A nanobody against a bacterial acyl-CoA thioesterase

The binder covers a surface of acyl-CoA thioesterase made of two helical stretches, a strand near the amino terminus and adjoining loops. Hydrophobic side chains lie there among arginines and glutamates. All structures and binding effects described here are computed, and none has been measured.

Target sequence: MEGFNFVVPVEVRFRDLDLLGHVNNAVIITYLETARIRYRMALMETTSLADVGLILAEVTCTYRSPAYYGEVLEVGVRVSEIGNKSFVMEYRIEEQKTRRLVATARSVQVAYDYEHQQTVPLSDEFIARAEALEGRPLRRSAS

Starting nanobody sequence: QVQLVESGGGLVQPGRSLRLSCAASGYDIEFSLMAWYRQAPGKQRELVASIRIYARPKYADSVKGRFTISRDNGKNTVYLQMNSLKPEDTAVYYCNVGFEGYWGQGTQVTVSS

Predicted structure:
């Protein structure tokens, strides 16, 4: 998949379909979450599911073509930009066999301290790990 | 606590094959970056191959098409299959795990007639 180093396969299940016989748009958002969680596991190098220090602030999804039962969707996911307290992830969903573009998406996550109920700066370690995985600088240009 | 044990090195003739293994303990390799490095006498340590879940393996240009990195999460082990070995592949091969960079002791590979 062009431009993506990290690609998660997701199988379309029968329960994912709406009455029109294709994947419900809201379910596509759950595929983004699956890929984002796997990315975070690889980033932090742990199978622990508890990254309670991040909040999803925004998700935007553009639907390009329907997906159907029995298809395997490849969800490419990457960090594209890192700010002080937040970072942007970008997504591309293609059907595995045909390479049909199913969706593109974007999300924003924010570092959050649940104990003190406030946003916090992203750690230098987090940023370094993301830049190593993506193979390039990711910090947002100053002003 | 983290231990990496390389094995499978040895003396072989040019054109032959070896399979290196790196068994990890105290560290789960499933979502970690795993790599093989090598160091020939008088040279700097260089990256040979790396592997990460959900990503394509990466290889040094000098080994592409001849070496294959793979892993077995059930055995917590990473492998390097080295085919069509050349004298210039002679080095100590090291396993390297994770962003923090844990190292094994190394295993000698010698390719000579």
């Amino acid at each position: 998949m062009e431009g993506f180093n990290f690609v998660v396969p997701v199988e379309v299940r029968f329960r994912d379909l709406d009455l029109l016989g294709h994947v419900n748009n809201a379910v596509i958002i759950t595929y983004l979450e699956t890929a984002r969680i796997r990315y975070r596991m690889a980033l932090m190098e742990t199978t622990s599911l508890a990254d309670v220090g991040l909040i999803l602030a925004e998700v935007t999804c553009t639907y390009r073509s329907p997906a159907y039962y029995g298809e395997v969707l490849e969800v490419g996911v990457r960090v594209s930009e890192i700010g002080n307290k937040s970072f942007v992830m970008e997504y591309r969903i293609e059907e595995q066999k045909t390479r049909r573009l199913v969706a593109t998406a974007r999300s924003v996550q924010v570092a959050y301290d649940y104990e003190h109920q406030q946003t916090v700066p992203l750690s230098d370690e987090f940023i370094a790990r993301a830049e190593a995985l993506e193979g390039r600088p990711l910090r947002r240009s100053a002003s | 606590q983290v231990q990496l044990v390389e094995s499978g090195g040895g003396l072989v003739q040019p054109g032959r094959s070896l399979r290196l293994s790196c068994a990890a303990s105290g560290y789960d390799i499933e979502f970690s970056l795993m790599a093989w490095y090598r160091q020939a006498p008088g040279k700097q340590r260089e990256l040979v191959a790396s592997i990460r879940i959900y990503a394509r393996p990466k290889y040094a240009d000098s080994v592409k098409g001849r070496f294959t990195i793979s892993r077995d999460n059930g055995k917590n082990t990473v492998y390097l299959q080295m085919n069509s070995l050349k004298p210039e592949d002679t080095a100590v091969y090291y396993c390297n795990v994770g962003f923090e960079g844990y190292w094994g002791q190394g295993t000698q590979v010698t390719v000579s007639s």

Numbering runs sequentially along each chain rather than following an antibody scheme. In the binder's first recognition loop, CDR1, Phe31 rests against target Arg38, Met41, Ala42 and Thr47, while Ser32 and Leu33 meet target Glu45. In CDR2, Tyr54 lies along the target strand from Phe6 to Pro9, and Arg52 hydrogen-bonds to the backbone of target Ala42. In CDR3, Phe99 contacts target Ala128, Arg129 and Ala132, and its backbone bonds to Glu45.

Every replacement is made in the binder. Each design is built on and compared with the best one so far, called the reference, which is initially the starting nanobody.

Design 1 carries p.Phe31Val in CDR1 and is predicted to impair binding greatly. The phenylalanine ring spans target Arg38, Met41, Ala42 and Thr47, whereas the valine variant has no reliable bound arrangement. Valine is hydrophobic too, but is probably too short to cover this patch.

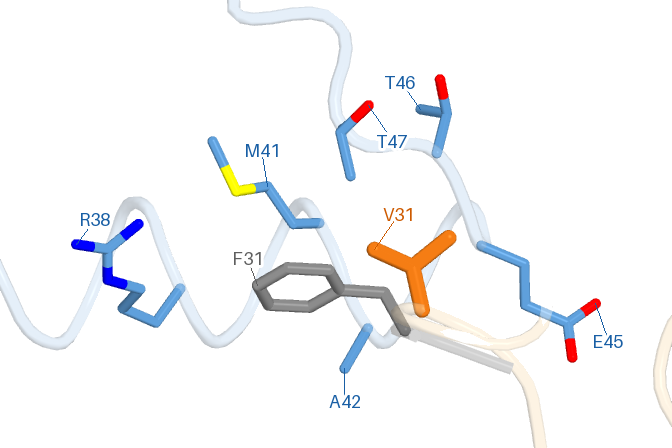
The p.Phe31Val variant on the earlier pose near target Arg38, Met41 and Ala42, with the old side chain gray, the new one orange and target residues blue. Here and below, any dashes link polar atoms that lie close in one sampled model; the text goes by what most predictions agree on, which may be fewer bonds.

Design 2 combines p.Ser32Ala, p.Ile53Phe, p.Tyr54Trp and p.Phe99Leu, and is computed to be highly unfavorable. Its position on the target is uncertain. Tryptophan may fit poorly where Tyr54 follows the strand and pairs with the backbone of target Val7, or leucine may cover less of the helix than Phe99. The effects cannot be separated.

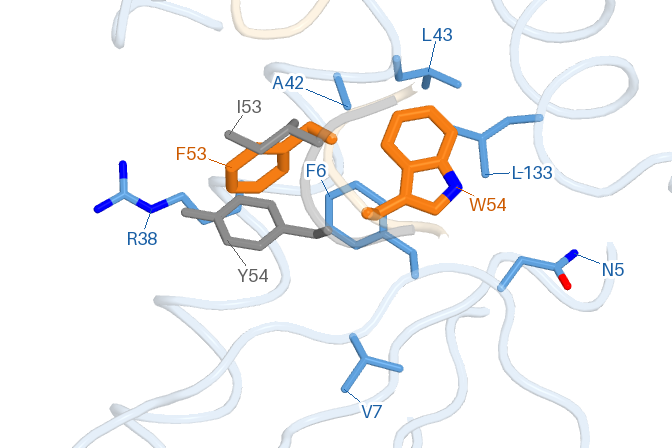
Replacements p.Tyr54Trp and p.Ile53Phe, laid onto the earlier pose beside target Phe6, Val7 and Arg38.

With p.Phe31Gly in design 3, the modelled interaction gets much weaker. No dependable complex emerges. Glycine removes the side chain that lay on target Met41 and Ala42 and makes the loop more flexible. Together with valine, it suggests that this position needs bulk.

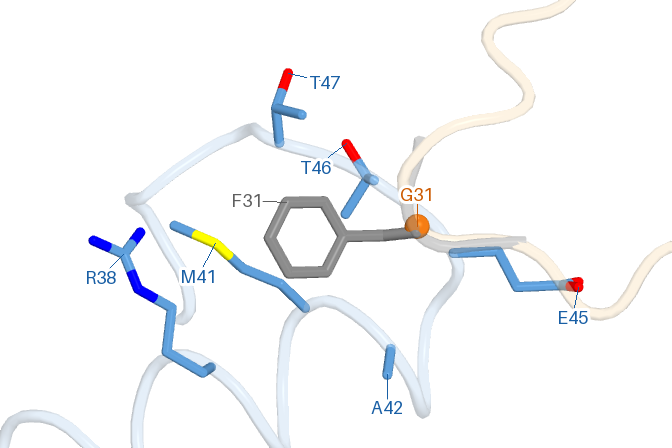
Replacement p.Phe31Gly, laid onto the earlier pose near target Arg38, Met41 and Ala42.

Design 4 introduces p.Ile53Glu in CDR2, which is predicted to impair binding severely. Isoleucine only grazes target Phe6, yet the variant cannot be placed with confidence. So slight a contact does not explain the loss, though a charge here might disturb the loop that presents Arg52 and Tyr54.

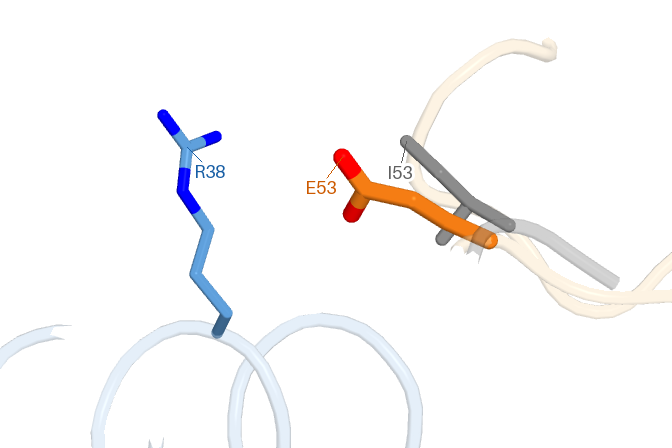
Replacement p.Ile53Glu, shown with target Arg38.

In design 5, p.Asp28Tyr in CDR1 is computed to be strongly unfavorable. The aspartate has no persistent target contact, and the tyrosine variant finds no convincing placement. The contacts offer no explanation, but the result shows that a residue can matter without touching the target.

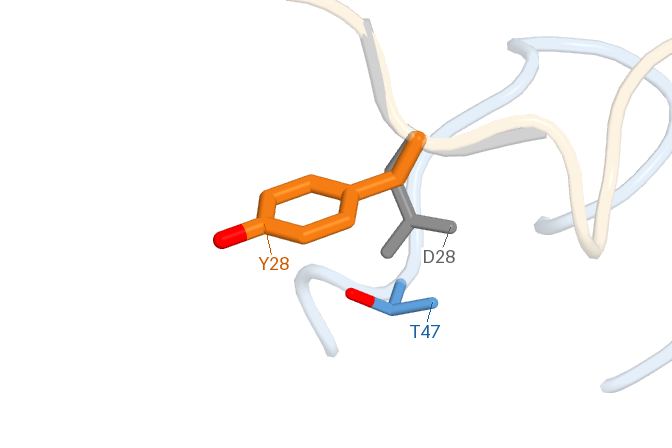
Replacement p.Asp28Tyr, laid onto the earlier pose with target Thr47.

Design 6 contains p.Phe31Tyr, p.Ser32Val, p.Gly98Tyr and p.Phe99Leu, and the modelled interaction gets far weaker. The binding geometry is unresolved. Ser32, Gly98 and Phe99 all border target Glu45 in the reference, so branching at 32 or a ring at 98 could crowd that residue. No single replacement can be blamed.

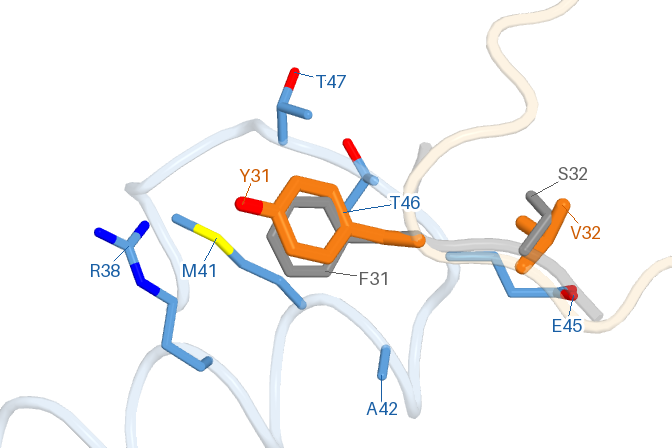
Replacements p.Phe31Tyr and p.Ser32Val, laid onto the earlier pose near target Met41 and Glu45.

Design 7 brings together p.Leu33Val, p.Tyr54Leu, p.Gly98Val and p.Phe99Leu, and is predicted to impair binding greatly. It has no trustworthy pose. The rings that covered the target strand and the helix around Ala132 are both gone, and two more replacements flank target Glu45. Lost aromatic surface is one plausible cause among several.

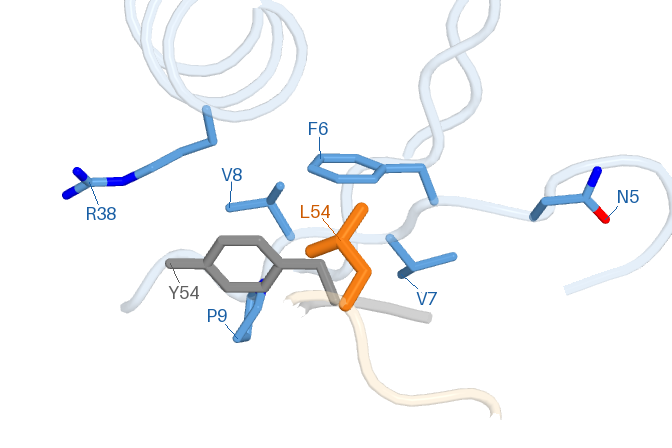
Replacement p.Tyr54Leu, laid onto the earlier pose along target Phe6 to Pro9.

The set p.Phe31Tyr, p.Ser32Asp, p.Ala55Val and p.Gly98Ala in design 8 is computed to be very unfavorable. Its contacts cannot be assigned reliably. Aspartate at 32 would put a negative charge next to target Glu45, inviting repulsion. This design also shares the loss of Gly98 with the previous two, so that glycine may matter.

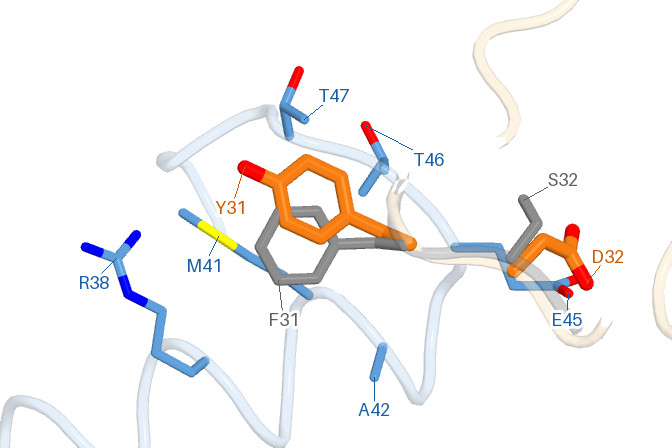
Replacements p.Phe31Tyr and p.Ser32Asp, laid onto the earlier pose near target Arg38 and Glu45.

Design 9 carries p.Ala55Met in CDR2 and is predicted to improve binding. Alanine scarcely reaches target Asn5, whereas methionine settles against Asn5, Phe6 and Leu133. Its long, flexible, nonpolar side chain appears to bridge the strand and the helix, covering hydrophobic surface that alanine leaves open. Design 9 becomes the reference.

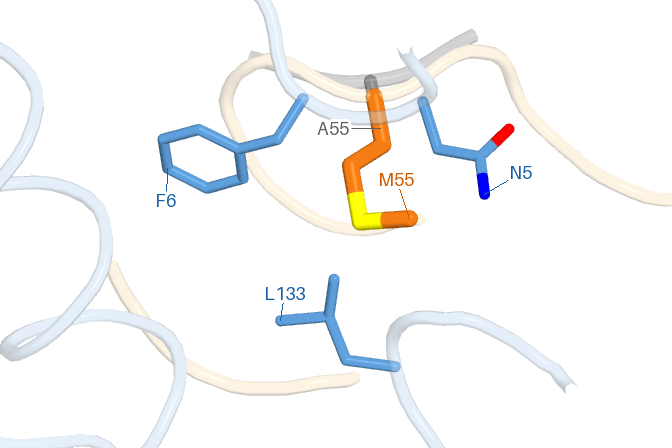
Replacement p.Ala55Met, shown with target Asn5, Phe6 and Leu133.

Design 10 combines p.Phe31Tyr, p.Met34Thr, p.Met55Ala and p.Glu100Arg, and predicted binding is essentially unchanged. Tyr31 keeps the phenylalanine's contacts and adds target Glu45, while position 34 stays off the target. In the reference, Glu100 forms a salt bridge with target Arg129 but sits near the like-charged Glu125, and arginine swaps attraction and repulsion. Alanine gives up the methionine's packing, so the other replacements may together offset that loss. The reference stands.

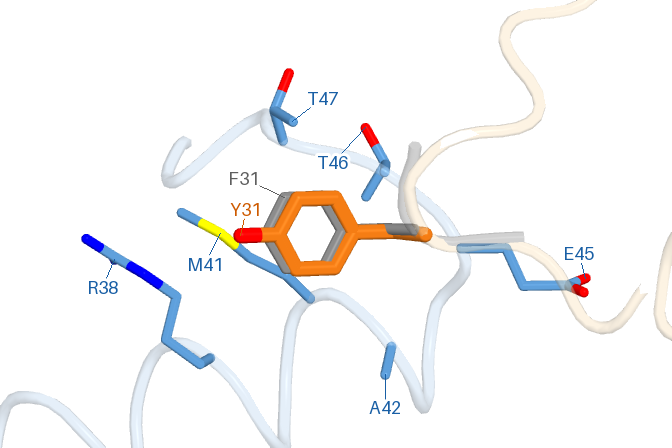
Replacement p.Phe31Tyr, shown with target Arg38, Met41, Ala42 and Glu45.

In design 11, p.Glu100Lys in CDR3 is computed to be about neutral. Lysine escapes the repulsion from target Glu125 and leans on Glu45, but now faces Arg129 with a like charge. Binder Ser32 gains a hydrogen bond to Glu45, while Arg52 trades its bond to target Ala42 for simple packing and Phe99 loses target Ala128. Gains and losses seem to cancel, and design 9 remains the reference.

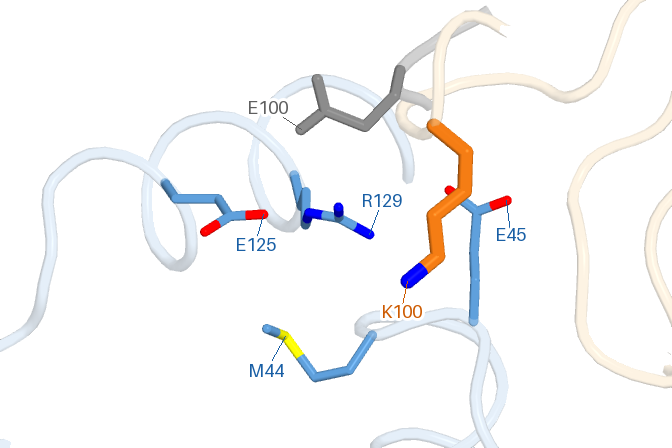
Replacement p.Glu100Lys, shown with target Glu45, Glu125 and Arg129.

With p.Phe31Tyr, p.Ser32Ala, p.Met34Ser and p.Glu100Lys in design 12, the modelled interaction gets stronger. Tyr31 extends the ring's contacts to target Glu45, Ala32 still lies against that glutamate, and the unchanged binder Tyr27 gains a hydrogen bond to it. Ser34 makes no lasting contact, and Lys100 only brushes target Glu125. A closer fit of CDR1 around Glu45 is a reasonable inference, but the credit belongs to the combination. All four replacements join Met55 in the new reference.

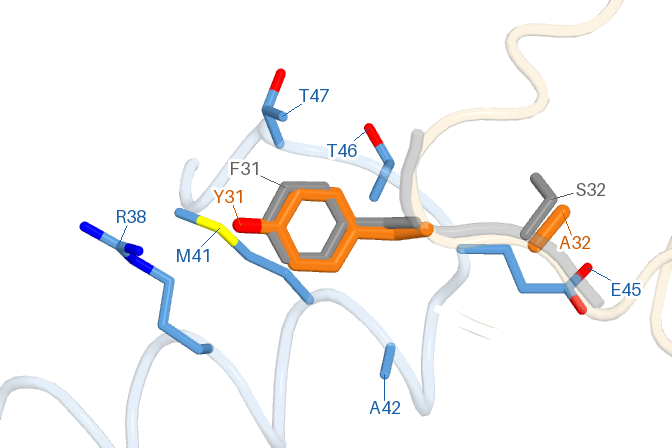
Replacements p.Phe31Tyr and p.Ser32Ala, shown with target Met41, Glu45 and Thr47.

Design 13 introduces p.Tyr31Asp, which is predicted to impair binding sharply. Aspartate forms a salt bridge with target Arg38 and still touches Met41 and Glu45, but loses Ala42 and Thr47. Binder Arg52 also loses its hydrogen bond to Ala42. The new charge pair apparently cannot replace the broad coverage of a ring.

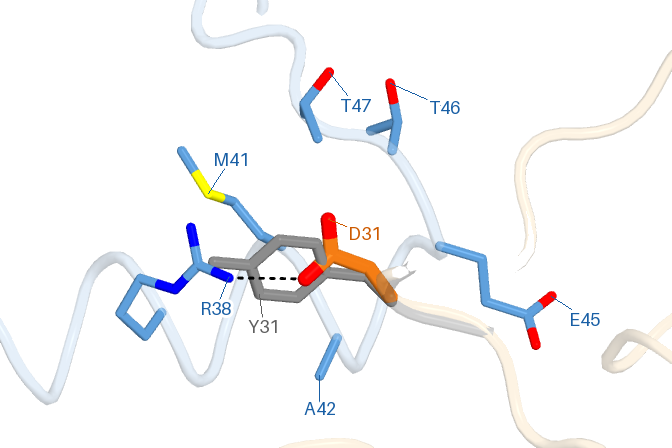
Replacement p.Tyr31Asp, shown with target Arg38, Met41 and Ala42.

Design 14 combines p.Tyr31Asp, p.Ala32Ser, p.Ser34Met and p.Lys100Asn, and is computed to be highly unfavorable. No credible bound arrangement remains. Asp31 alone is costly and is the likeliest cause, and restoring the original residues at 32 and 34 does not rescue this combination.

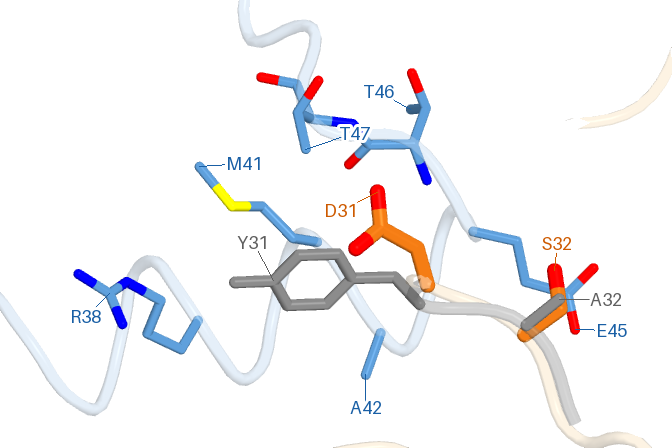
Replacements p.Tyr31Asp and p.Ala32Ser, laid onto the earlier pose near target Arg38 and Glu45.

Design 15 contains p.Tyr27Asp, p.Tyr31Trp, p.Ala32Thr and p.Lys100Tyr, and the modelled interaction gets weaker. Asp27 loses the hydrogen bond to target Glu45, and Trp31 keeps the helical patch but no longer reaches that glutamate. Thr32 still touches it, and Tyr100 rests on target Glu125. A looser hold on Glu45 may explain the decline, although no replacement is isolated.

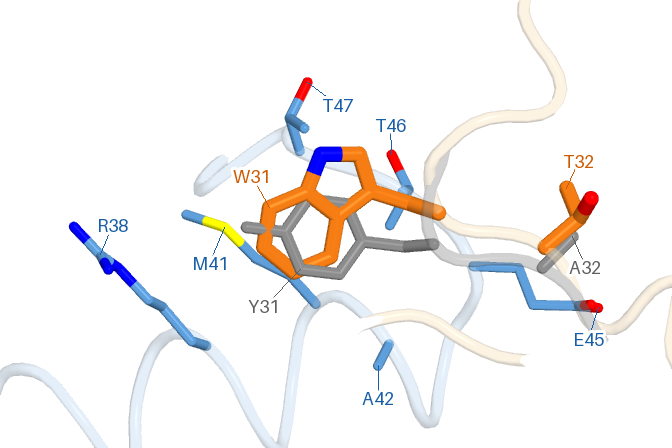
Replacements p.Tyr31Trp and p.Ala32Thr, shown with target Arg38, Met41 and Glu45.

In design 16, p.Ile29Leu, p.Glu30Asp, p.Ala32Ser and p.Met55Ala together are predicted to impair binding. Position 29 stays clear of the target, position 30 loses a faint contact with target Thr47, and Ser32 remains against Glu45. Alanine at 55 gives up target Phe6 and Leu133, and binder Tyr27 loses its bond to Glu45. The result fits the value of methionine seen in design 9, though CDR1 may contribute.

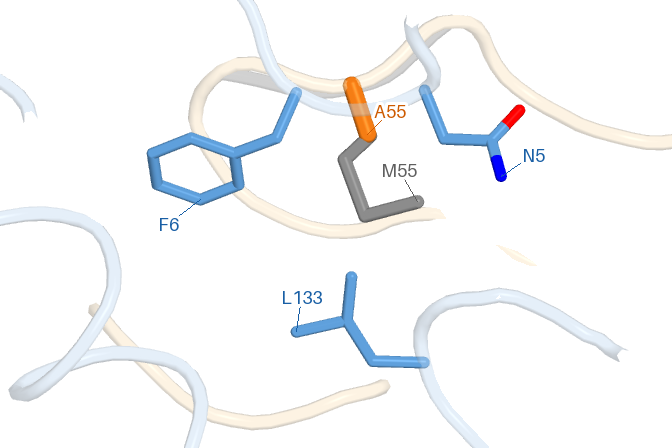
Replacement p.Met55Ala, shown with target Asn5, Phe6 and Leu133.

Design 17 carries p.Leu33Tyr in CDR1, and the modelled interaction stays about the same. Both residues hydrogen-bond to target Glu45 through the backbone, which probably explains why the side chain matters little. The reference is retained.

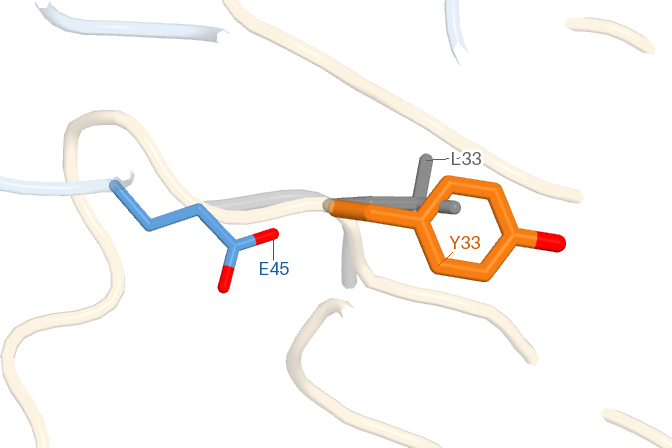
Replacement p.Leu33Tyr, shown with target Glu45.

Design 18 introduces p.Leu33Pro and is computed to be roughly neutral. Proline has no amide hydrogen to donate, and the bond to target Glu45 gives way to packing. That bond therefore seems dispensable, perhaps because packing or the ring's rigidity compensates. The reference is unchanged.

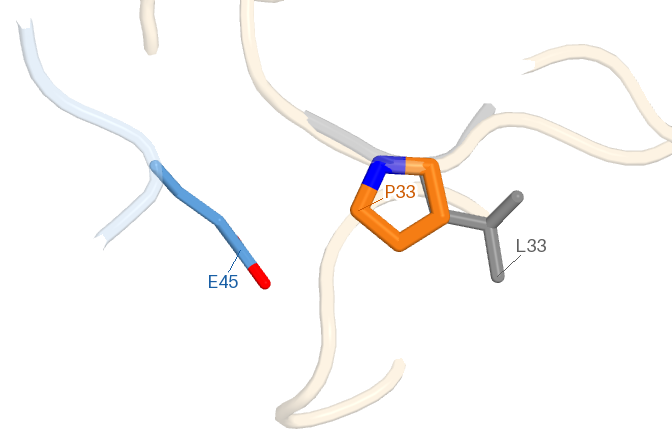
Replacement p.Leu33Pro, shown with target Glu45.

Design 12 is the best overall, with a confidently modelled interface and predicted binding far stronger than at the start. It carries p.Phe31Tyr, p.Ser32Ala, p.Met34Ser, p.Ala55Met and p.Glu100Lys.

Final nanobody sequence: QVQLVESGGGLVQPGRSLRLSCAASGYDIEYALSAWYRQAPGKQRELVASIRIYMRPKYADSVKGRFTISRDNGKNTVYLQMNSLKPEDTAVYYCNVGFKGYWGQGTQVTVSS

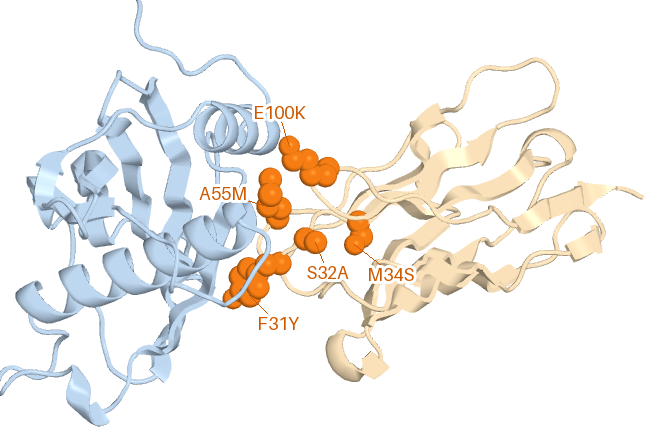
The whole final complex, with the target pale blue, the binder pale orange and the side chains that differ from the start as orange spheres.

Against this target, the predictions favor an aromatic ring at binder position 31, tyrosine or phenylalanine, over target Arg38, Met41, Ala42 and Thr47. They favor a long nonpolar side chain, methionine, at 55 to reach target Phe6 and Leu133. Target Glu45 is best surrounded by binder Tyr27, Tyr31, a small uncharged residue at 32 and the backbone of Phe99. The best design also keeps Arg52 against target Ala42, Tyr54 along the strand and hydrogen-bonded to Arg38, and Phe99 on the helix around Ala132, although none of these was varied alone.

Position 33 tolerates quite different side chains, and position 100, between oppositely charged target residues, shows no clear charge preference. The predictions argue against small or acidic residues at 31, glutamate at 53 and tyrosine at 28. More tentatively, since the evidence comes only from combinations, they discourage an acid at 32 and replacing Tyr54, Gly98 or Phe99.